# Shaping a nanobody against an Asp/Glu/hydantoin racemase

The target is an Asp/Glu/hydantoin racemase from Rhodobacterales: MNQPNQKQVRIGMLTPSSNTVVEPWCFKIVDSFENTSVHFGRVEVLWIDDKEASFSQFYDENMLRGFELLSHVKPTVIGWNGTSASWLGIDQDRILVKEITRRTGYPAVTSTLSIIEALRALKIKKIGLVTPYVNSIQERIINNFSLEKLDCISERHFNLTDNFSFGEVSEDRIESAAEEVVADGAEAVIILCTNLAGAGIAARLEDKTGVPILDSVVLTVWGALRTAGISTSSLEKWSPAISNIL

The starting binder is a nanobody, numbered sequentially along its chain: EVQLVESGGGLVQPGGSLRLSCAASGFTFIFYPMAWFRQAPGKEREGVSGIVTVVGTTYYADSVKGRFTISSDNAKNTVYLQMNSLRPEDTAVYYCARLIGVNLPQIFKTDMAYWGKGTLVTVSS

Co-folded model of the target and the binder:
Amino acid sequence: MNQPNQKQVRIGMLTPSSNTVVEPWCFKIVDSFENTSVHFGRVEVLWIDDKEASFSQFYDENMLRGFELLSHVKPTVIGWNGTSASWLGIDQDRILVKEITRRTGYPAVTSTLSIIEALRALKIKKIGLVTPYVNSIQERIINNFSLEKLDCISERHFNLTDNFSFGEVSEDRIESAAEEVVADGAEAVIILCTNLAGAGIAARLEDKTGVPILDSVVLTVWGALRTAGISTSSLEKWSPAISNIL
Amino acid sequence: EVQLVESGGGLVQPGGSLRLSCAASGFTFIFYPMAWFRQAPGKEREGVSGIVTVVGTTYYADSVKGRFTISSDNAKNTVYLQMNSLRPEDTAVYYCARLIGVNLPQIFKTDMAYWGKGTLVTVSS
Repeated sequence: MNQPNQKQVRIGMLTPSSNTVVEPWCFKIVDSFENTSVHFGRVEVLWIDDKEASFSQFYDENMLRGFELLSHVKPTVIGWNGTSASWLGIDQDRILVKEITRRTGYPAVTSTLSIIEALRALKIKKIGLVTPYVNSIQERIINNFSLEKLDCISERHFNLTDNFSFGEVSEDRIESAAEEVVADGAEAVIILCTNLAGAGIAARLEDKTGVPILDSVVLTVWGALRTAGISTSSLEKWSPAISNIL
Repeated sequence: EVQLVESGGGLVQPGGSLRLSCAASGFTFIFYPMAWFRQAPGKEREGVSGIVTVVGTTYYADSVKGRFTISSDNAKNTVYLQMNSLRPEDTAVYYCARLIGVNLPQIFKTDMAYWGKGTLVTVSS
């Protein structure tokens, strides 16, 4: 019989429907945590551009329904595996986490809010960005982070709109872009999209450069574990910098 | 399709009152702060009042504080602006807006994702 007095941690993760990166990497990341599992739901997200129809993919009843279904596993924490607040307004995620908790009774995290929490805990204000997005979305992201007192001093973006294609960007391209951002003087580099496959290269690049390389998938798991009251020191393999945050 | 339909405008004497309504559809109302803006002839559009619909936090331009009250009925996806003690300088077309990219302390500097068609308020003797 499973021992009920061991704390079972279940993380409920809502994921964009065309995302191919979150699930394989979340399973690898969580594998080093005892009594911890991830459970996924999907919400329709197919493309990212600066049009109303693209914005309407987010923060709607389909997302709320997804979180409601995730609540059926009696999770320790519910997560939004998306960086949409970075271009739609950081406060969108603050509104979202309050509504998730109101409807389900469970605490909630998002990729964007977890990244901001980590940057503040590391006392980092001069950031670099690596994203798959088009220029108009990148400009929105830069502006929204500046309102959070996070100054984007260097950035690279791959000028893609099809969300599935973000997951096809090679690790070499992501690493090269991040290296350029480090060379421009960023105090941390954020691989800001959960469908960019940065988890596999982030820790090595951080060791090479001495600069935190913060992958969105890794940081979402970090935010979830912290909210669940679980030590994140075992995340050293994925992000040395955040593994030391108390 | 996002729709914002304002109503309740009209002609009113100085010192009078009007209540504006904005019926919203085509989006999940509680996720988006909502605001009223106004534009008088020959002037730039200016923020009047805003509300964070999920929590009920309200914002007001200094020129309308104490006279105007914003509220929402989330069950009806509707935002209201109760305008009391109206003055001739309140004469304007009033627009409902759904906001994105909000900086909540400076809600009126927010990028406006969608505008209603407006409702005219005229304050004159």

All structures and outcomes here are computed predictions, with no experimental confirmation.

## Step 1: T28W + I100E

The binder's Thr28, in CDR1, rests against target Asp60 and Glu61 and hydrogen-bonds to the Glu61 backbone. Its Ile100, in CDR3, meets target Phe55. Does T28W + I100E make the association less stable?

Yes, it is predicted to be far less stable, and the starting design stays. No reliable binding pose emerges. Tryptophan may be too bulky, or glutamate too polar beside a phenyl ring.

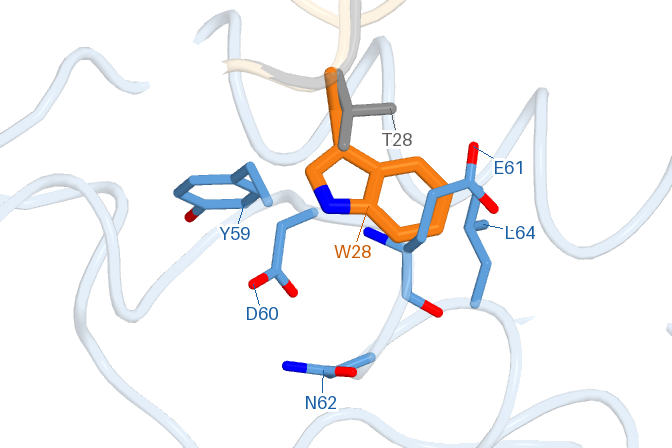
T28W laid onto the earlier pose near target Asp60 and Glu61, with the old side chain gray, the new one orange and target residues blue. Throughout, dashed lines are the polar contacts of just the one model drawn; the description keeps to bonds found in a majority of the models.

## Step 2: F31N + I100N

In CDR1, Phe31 touches target Tyr59, Asp60, Leu64, Leu96 and Glu99, and its backbone bonds to Gln92. Binder Ile100 lies against target Phe55. With F31N + I100N, does the binder become less sticky?

Yes, far less sticky in the prediction, so both swaps are dropped. The complex cannot be placed with confidence, perhaps because small polar amides replace side chains that covered hydrophobic surface.

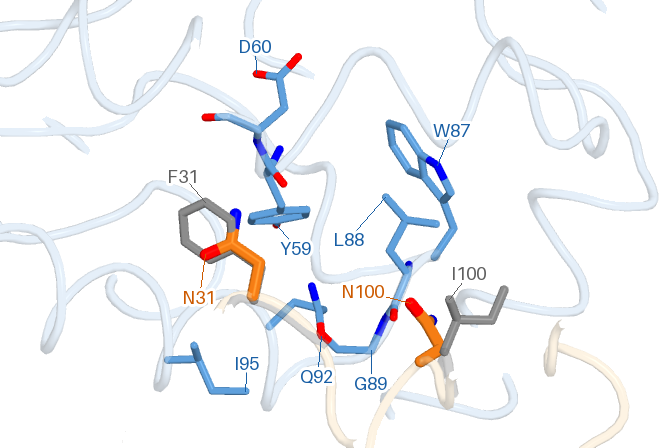
F31N + I100N laid onto the earlier pose, near target Tyr59, Leu88 and Gln92.

## Step 3: F31V

This swap changes only the binder's Phe31, beside target Tyr59, Leu64 and Leu96. If the budget covers only variants that improve binding, does F31V qualify?

It doesn't; predicted binding is about flat, and phenylalanine stays. Valine keeps target Tyr59, Leu64 and Glu99 but gives up Asp60, Leu96 and Gln92. Binder Tyr32 gains a hydrogen bond to the target's Tyr59 backbone, which may help a smaller hydrophobic residue suffice.

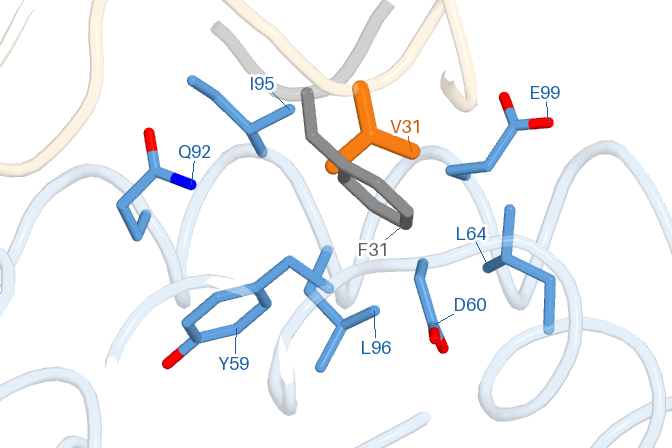
F31V among target Tyr59, Leu64, Leu96 and Glu99.

## Step 4: T28R + L104G

Binder Thr28 bonds to the target's Glu61 backbone, while Leu104 in CDR3 leans on target Asp91. How does T28R + L104G compare in affinity with the best design so far?

Its predicted affinity falls far short, and it is set aside without a trustworthy pose. Arginine's charge suits the acidic neighbors, but its length may not, and glycine could loosen CDR3.

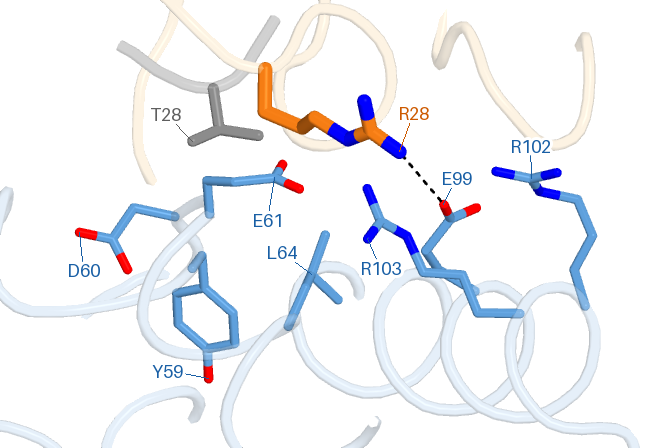
T28R near target Asp60, Glu61 and Glu99.

## Step 5: V102A + P105V

In CDR3, Val102 only grazes target Asp91, and Pro105 makes no lasting contact. Does V102A + P105V make the association less stable?

No, the modelled association becomes more stable, making this the best design so far. Binder Ala102 sits against target Asp91 and Gln92 and forms a backbone-to-backbone hydrogen bond with Asp91, which binder Val105 brushes. Binder Tyr32 and Val54 gain contacts with target Tyr59 and Glu99, while binder Asp111 loses its salt bridge to target Arg140. A smaller side chain, release from proline's constraint, or both may let the loop settle closer.

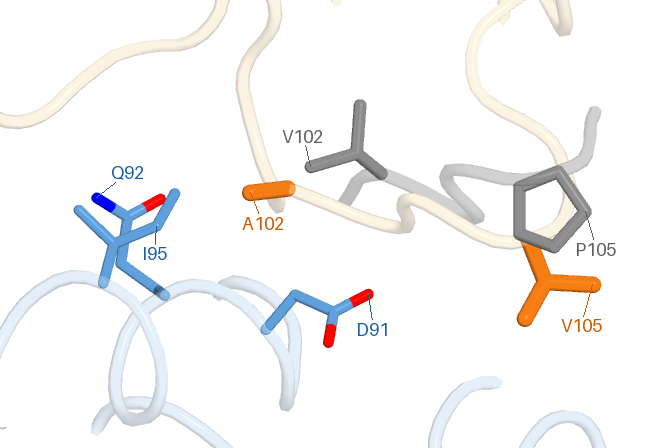
V102A + P105V beside target Asp91, Gln92 and Ile95.

## Step 6: A102N

Binder Ala102 now nestles against target Asp91 and Gln92. With A102N, does the binder become less sticky?

Yes, it is predicted to be less sticky, so alanine stays. Asparagine only skims target Asp91, Asn144 and Leu147, and the backbone bond to Asp91 disappears. Together with the earlier valine, this suggests that close approach needs a small residue.

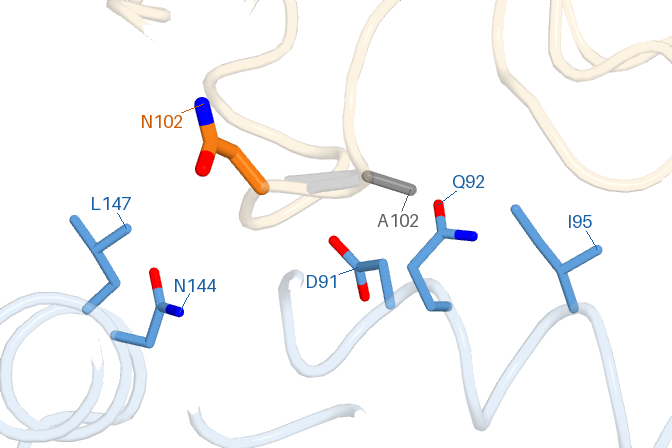
A102N near target Asp91, Asn144 and Leu147.

## Step 7: L104I + M112L

In CDR3, Leu104 touches target Asp91 and bonds to it through its backbone, while Met112 rests on target Arg140. Does L104I + M112L earn a place on a budget reserved for better binders?

It doesn't; computed binding goes down, and the pair is dropped. Neither new residue holds a steady contact, and CDR1 loses contacts with target Asp60 and Glu99. New contacts elsewhere, including binder Phe108 on target Arg140, apparently fail to compensate.

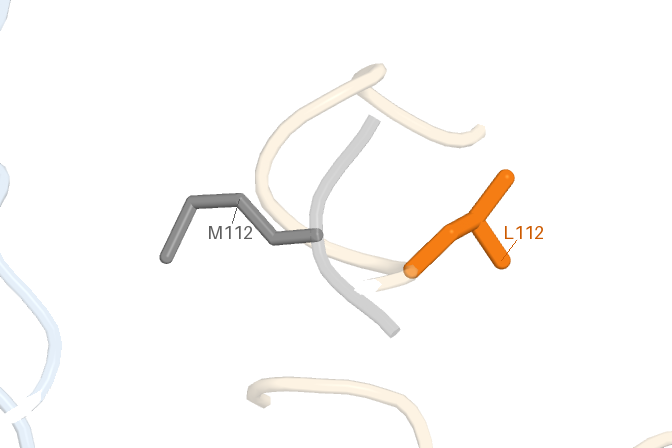
M112L, with the old binder laid onto the new pose and no target residue close enough to draw.

## Step 8: L99P

The binder's Leu99, early in CDR3, has no steady partner on the target. How does L99P compare with the best design so far?

It outperforms that design in predicted affinity and is carried forward. Proline makes no steady contact either, and binder Tyr32 and Pro33 lose contacts with target Tyr59 and Ile95. The contacts do not explain the gain.

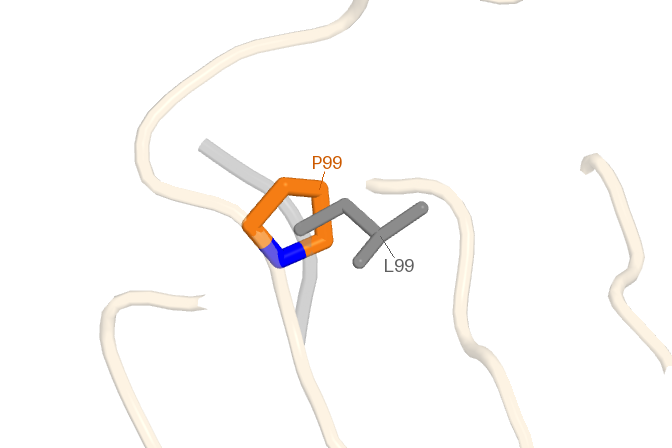
L99P, with no target residue near enough to draw.

## Step 9: A102N + Q106M

Binder Ala102 makes backbone hydrogen bonds to target Asp91 and Gln92, and binder Gln106 brushes target Leu147. Does A102N + Q106M destabilize the association?

Yes, the predicted loss is large, and neither swap is kept. Asparagine touches target Leu88 and bonds to Gln92 but leaves Asp91, while methionine finds no steady partner. Losing the Asp91 backbone bond is again a plausible cause, though Q106M may contribute.

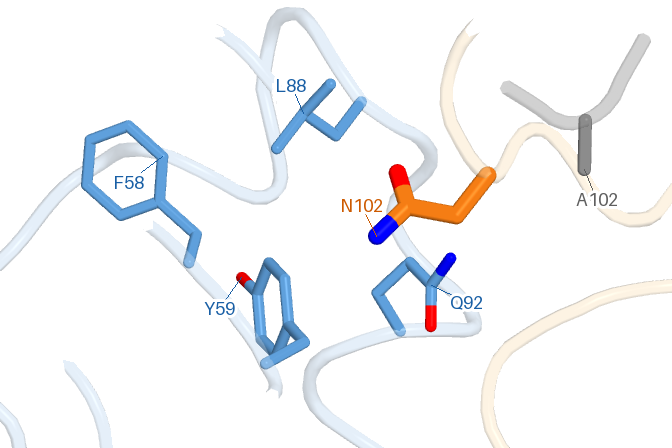
A102N near target Leu88 and Gln92, with the old binder laid onto the new pose.

## Step 10: I100L + L104I

Binder Ile100 meets target Phe55, and binder Leu104 holds target Asp91. Does I100L + L104I, which trades each for its isomer, leave the binder less sticky?

Yes, it is expected to be less sticky, so both stay as they were. Their contacts survive, and binder Ile104 even adds target Ile95, leaving the loss unexplained. Branching may matter, but neither swap is tested alone.

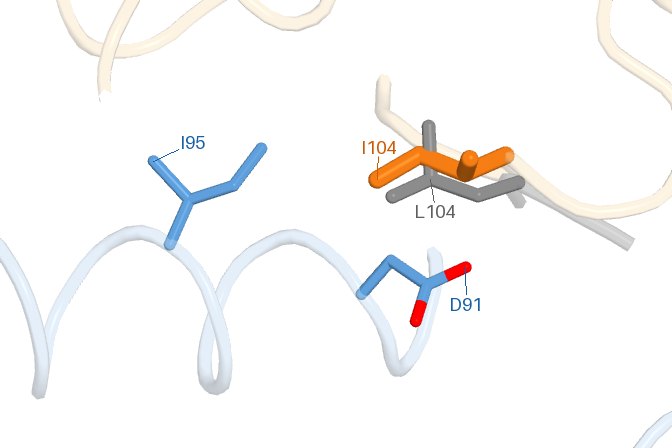
L104I beside target Asp91 and Ile95.

## Step 11: P99E + D111E

Neither Pro99 nor Asp111 in CDR3 now touches the target consistently. If only improved binding is worth paying for, does P99E + D111E qualify?

It qualifies; predicted binding goes up, and both swaps are kept. Neither glutamate makes a steady contact. However, binder Pro33 regains target Ile95, binder Val54 reaches target Lys98, and binder Ala102 adds a backbone bond with target Leu88. The benefit may be indirect, through loop shape.

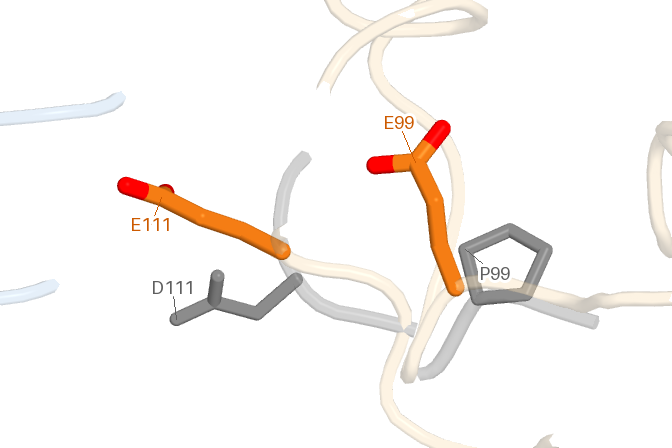
P99E + D111E, with no target residue within drawing distance.

## Step 12: I30L + V52I

Ile30 in CDR1 lies against target Glu99, and Val52 in CDR2 against target Ile95. How does the affinity of I30L + V52I measure up to the best design so far?

It falls far short in the prediction and is discarded. Binder Ile52 keeps its contact, but binder Leu30 only grazes target Ile95, Glu99 and Arg102. Contacts from other binder residues to target Lys98 and Leu147 are also lost. The altered shapes may seat less snugly on this helix.

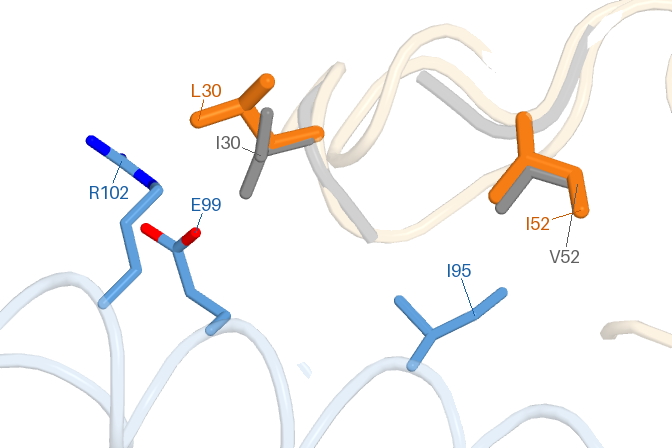
I30L + V52I near target Ile95, Glu99 and Arg102.

## Step 13: G101N + Q106K

In CDR3, Gly101 lightly touches target Leu88 and Gln92, and Gln106 rests on target Leu147. Does G101N + Q106K make the association less stable?

Yes, the computed association is far less stable, and the pair is dropped. Asparagine bonds to the target's Leu88 backbone, but lysine leaves Leu147. Binder Phe31 loses target Gln92 and Glu99, and binder Val52 loses target Ile95. A side chain in place of glycine may push the other loops out of position.

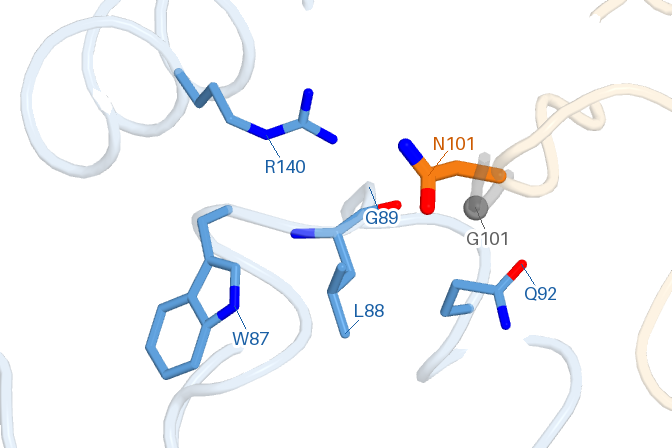
G101N near target Leu88, Gly89 and Gln92.

## Step 14: I30H

Binder Ile30 presses against target Glu99. With I30H, does the binder become less sticky?

Yes, less sticky as modelled, so isoleucine remains. Histidine keeps the contact and adds a hydrogen bond to target Glu99, so the contacts alone do not explain the drop. The new bond may not repay the cost of stripping water from polar groups.

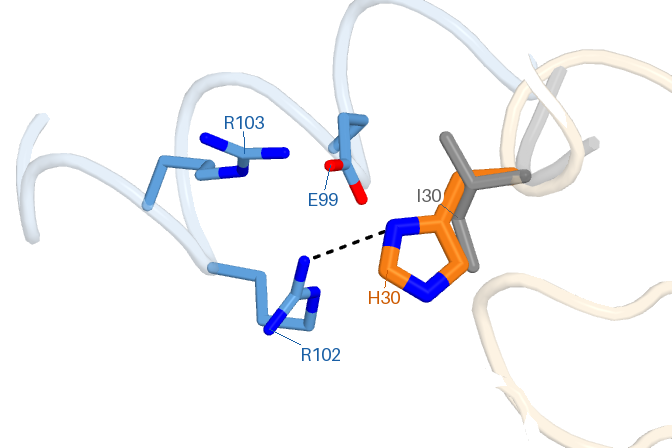
I30H beside target Glu99, Arg102 and Arg103.

## Step 15: Y32R + G101A

Binder Tyr32 skims target Phe58, Tyr59 and Gln92, while binder Gly101 skims target Leu88 and Gln92. Does Y32R + G101A qualify for a budget limited to improvements?

It doesn't; predicted binding drops sharply, and neither swap is kept. There is no dependable pose to inspect. As in step 13, glycine's replacement may crowd the interface, although arginine could equally be responsible.

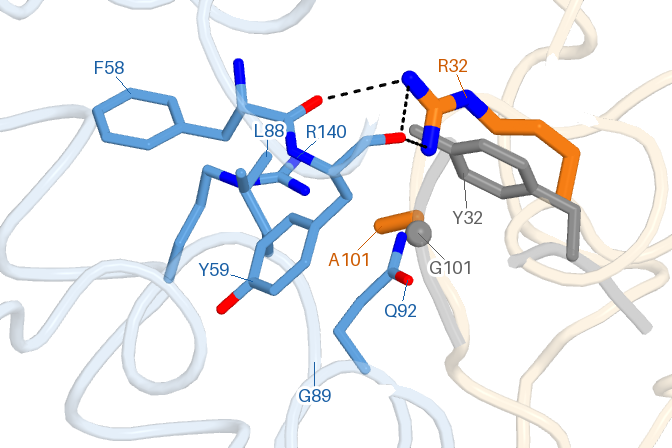
Y32R + G101A near target Phe58, Tyr59, Leu88 and Gln92.

## Step 16: T28H

Binder Thr28 still touches target Asp60 and Glu61 and bonds to the Glu61 backbone. How does T28H compare with the best design so far?

Its predicted affinity falls far short, so threonine stays. Histidine touches both residues and bonds to target Glu61, but no longer to its backbone, and binder Val54 loses target Lys98. Threonine's short reach and hydroxyl probably suit that backbone better.

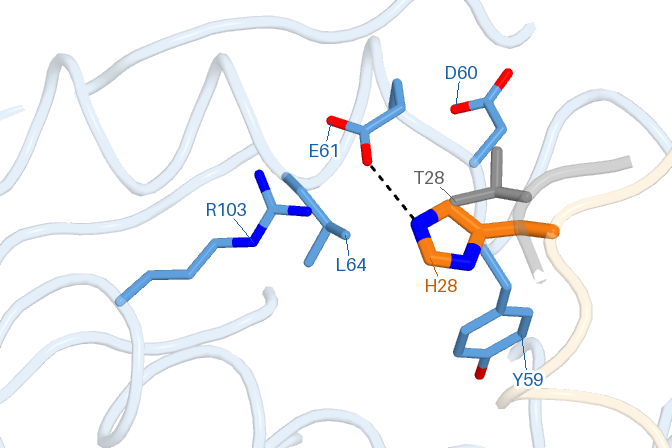
T28H beside target Asp60 and Glu61.

## The resulting design and what the target wants

The best design overall comes from step 11, carries L99E + V102A + P105V + D111E, and is predicted to bind far better than the start: EVQLVESGGGLVQPGGSLRLSCAASGFTFIFYPMAWFRQAPGKEREGVSGIVTVVGTTYYADSVKGRFTISSDNAKNTVYLQMNSLRPEDTAVYYCAREIGANLVQIFKTEMAYWGKGTLVTVSS

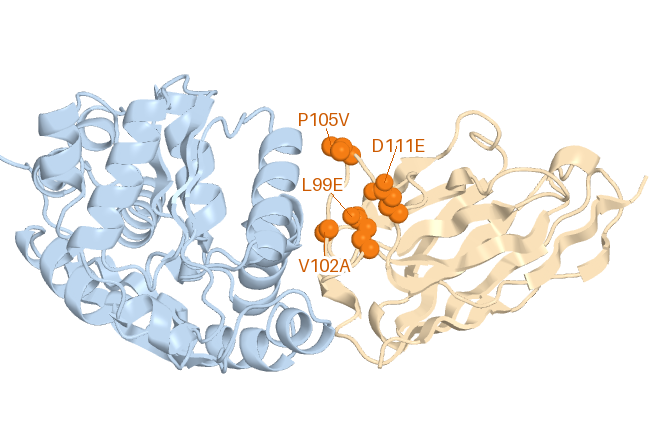
The final complex, with the target pale blue, the binder pale orange and side chains that differ from the start as orange spheres.

In CDR1, the predictions favor a compact threonine at 28, bonded to the target's Glu61 backbone, and isoleucine at 30 against target Glu99. Position 31 suits a hydrophobic residue beside target Tyr59 and Leu64, with phenylalanine and valine about equal. Binder Pro33 and the CDR2 valines cover the target helix around Ile95 and Lys98.

In CDR3, they favor a small residue at 102, whose backbone can bond to target Leu88, Asp91 and Gln92. Keeping binder Ile100 on target Phe55, binder Leu104 on target Asp91, binder Gln106 on target Leu147 and glycine at 101 also looks prudent, though that evidence comes from paired swaps. Positions without steady contacts, such as binder 99, can still offer gains.

The predictions argue against bulky residues at binder position 28, asparagine at 102, and treating leucine and isoleucine as interchangeable. They also discourage trading a close fit for an extra side-chain hydrogen bond.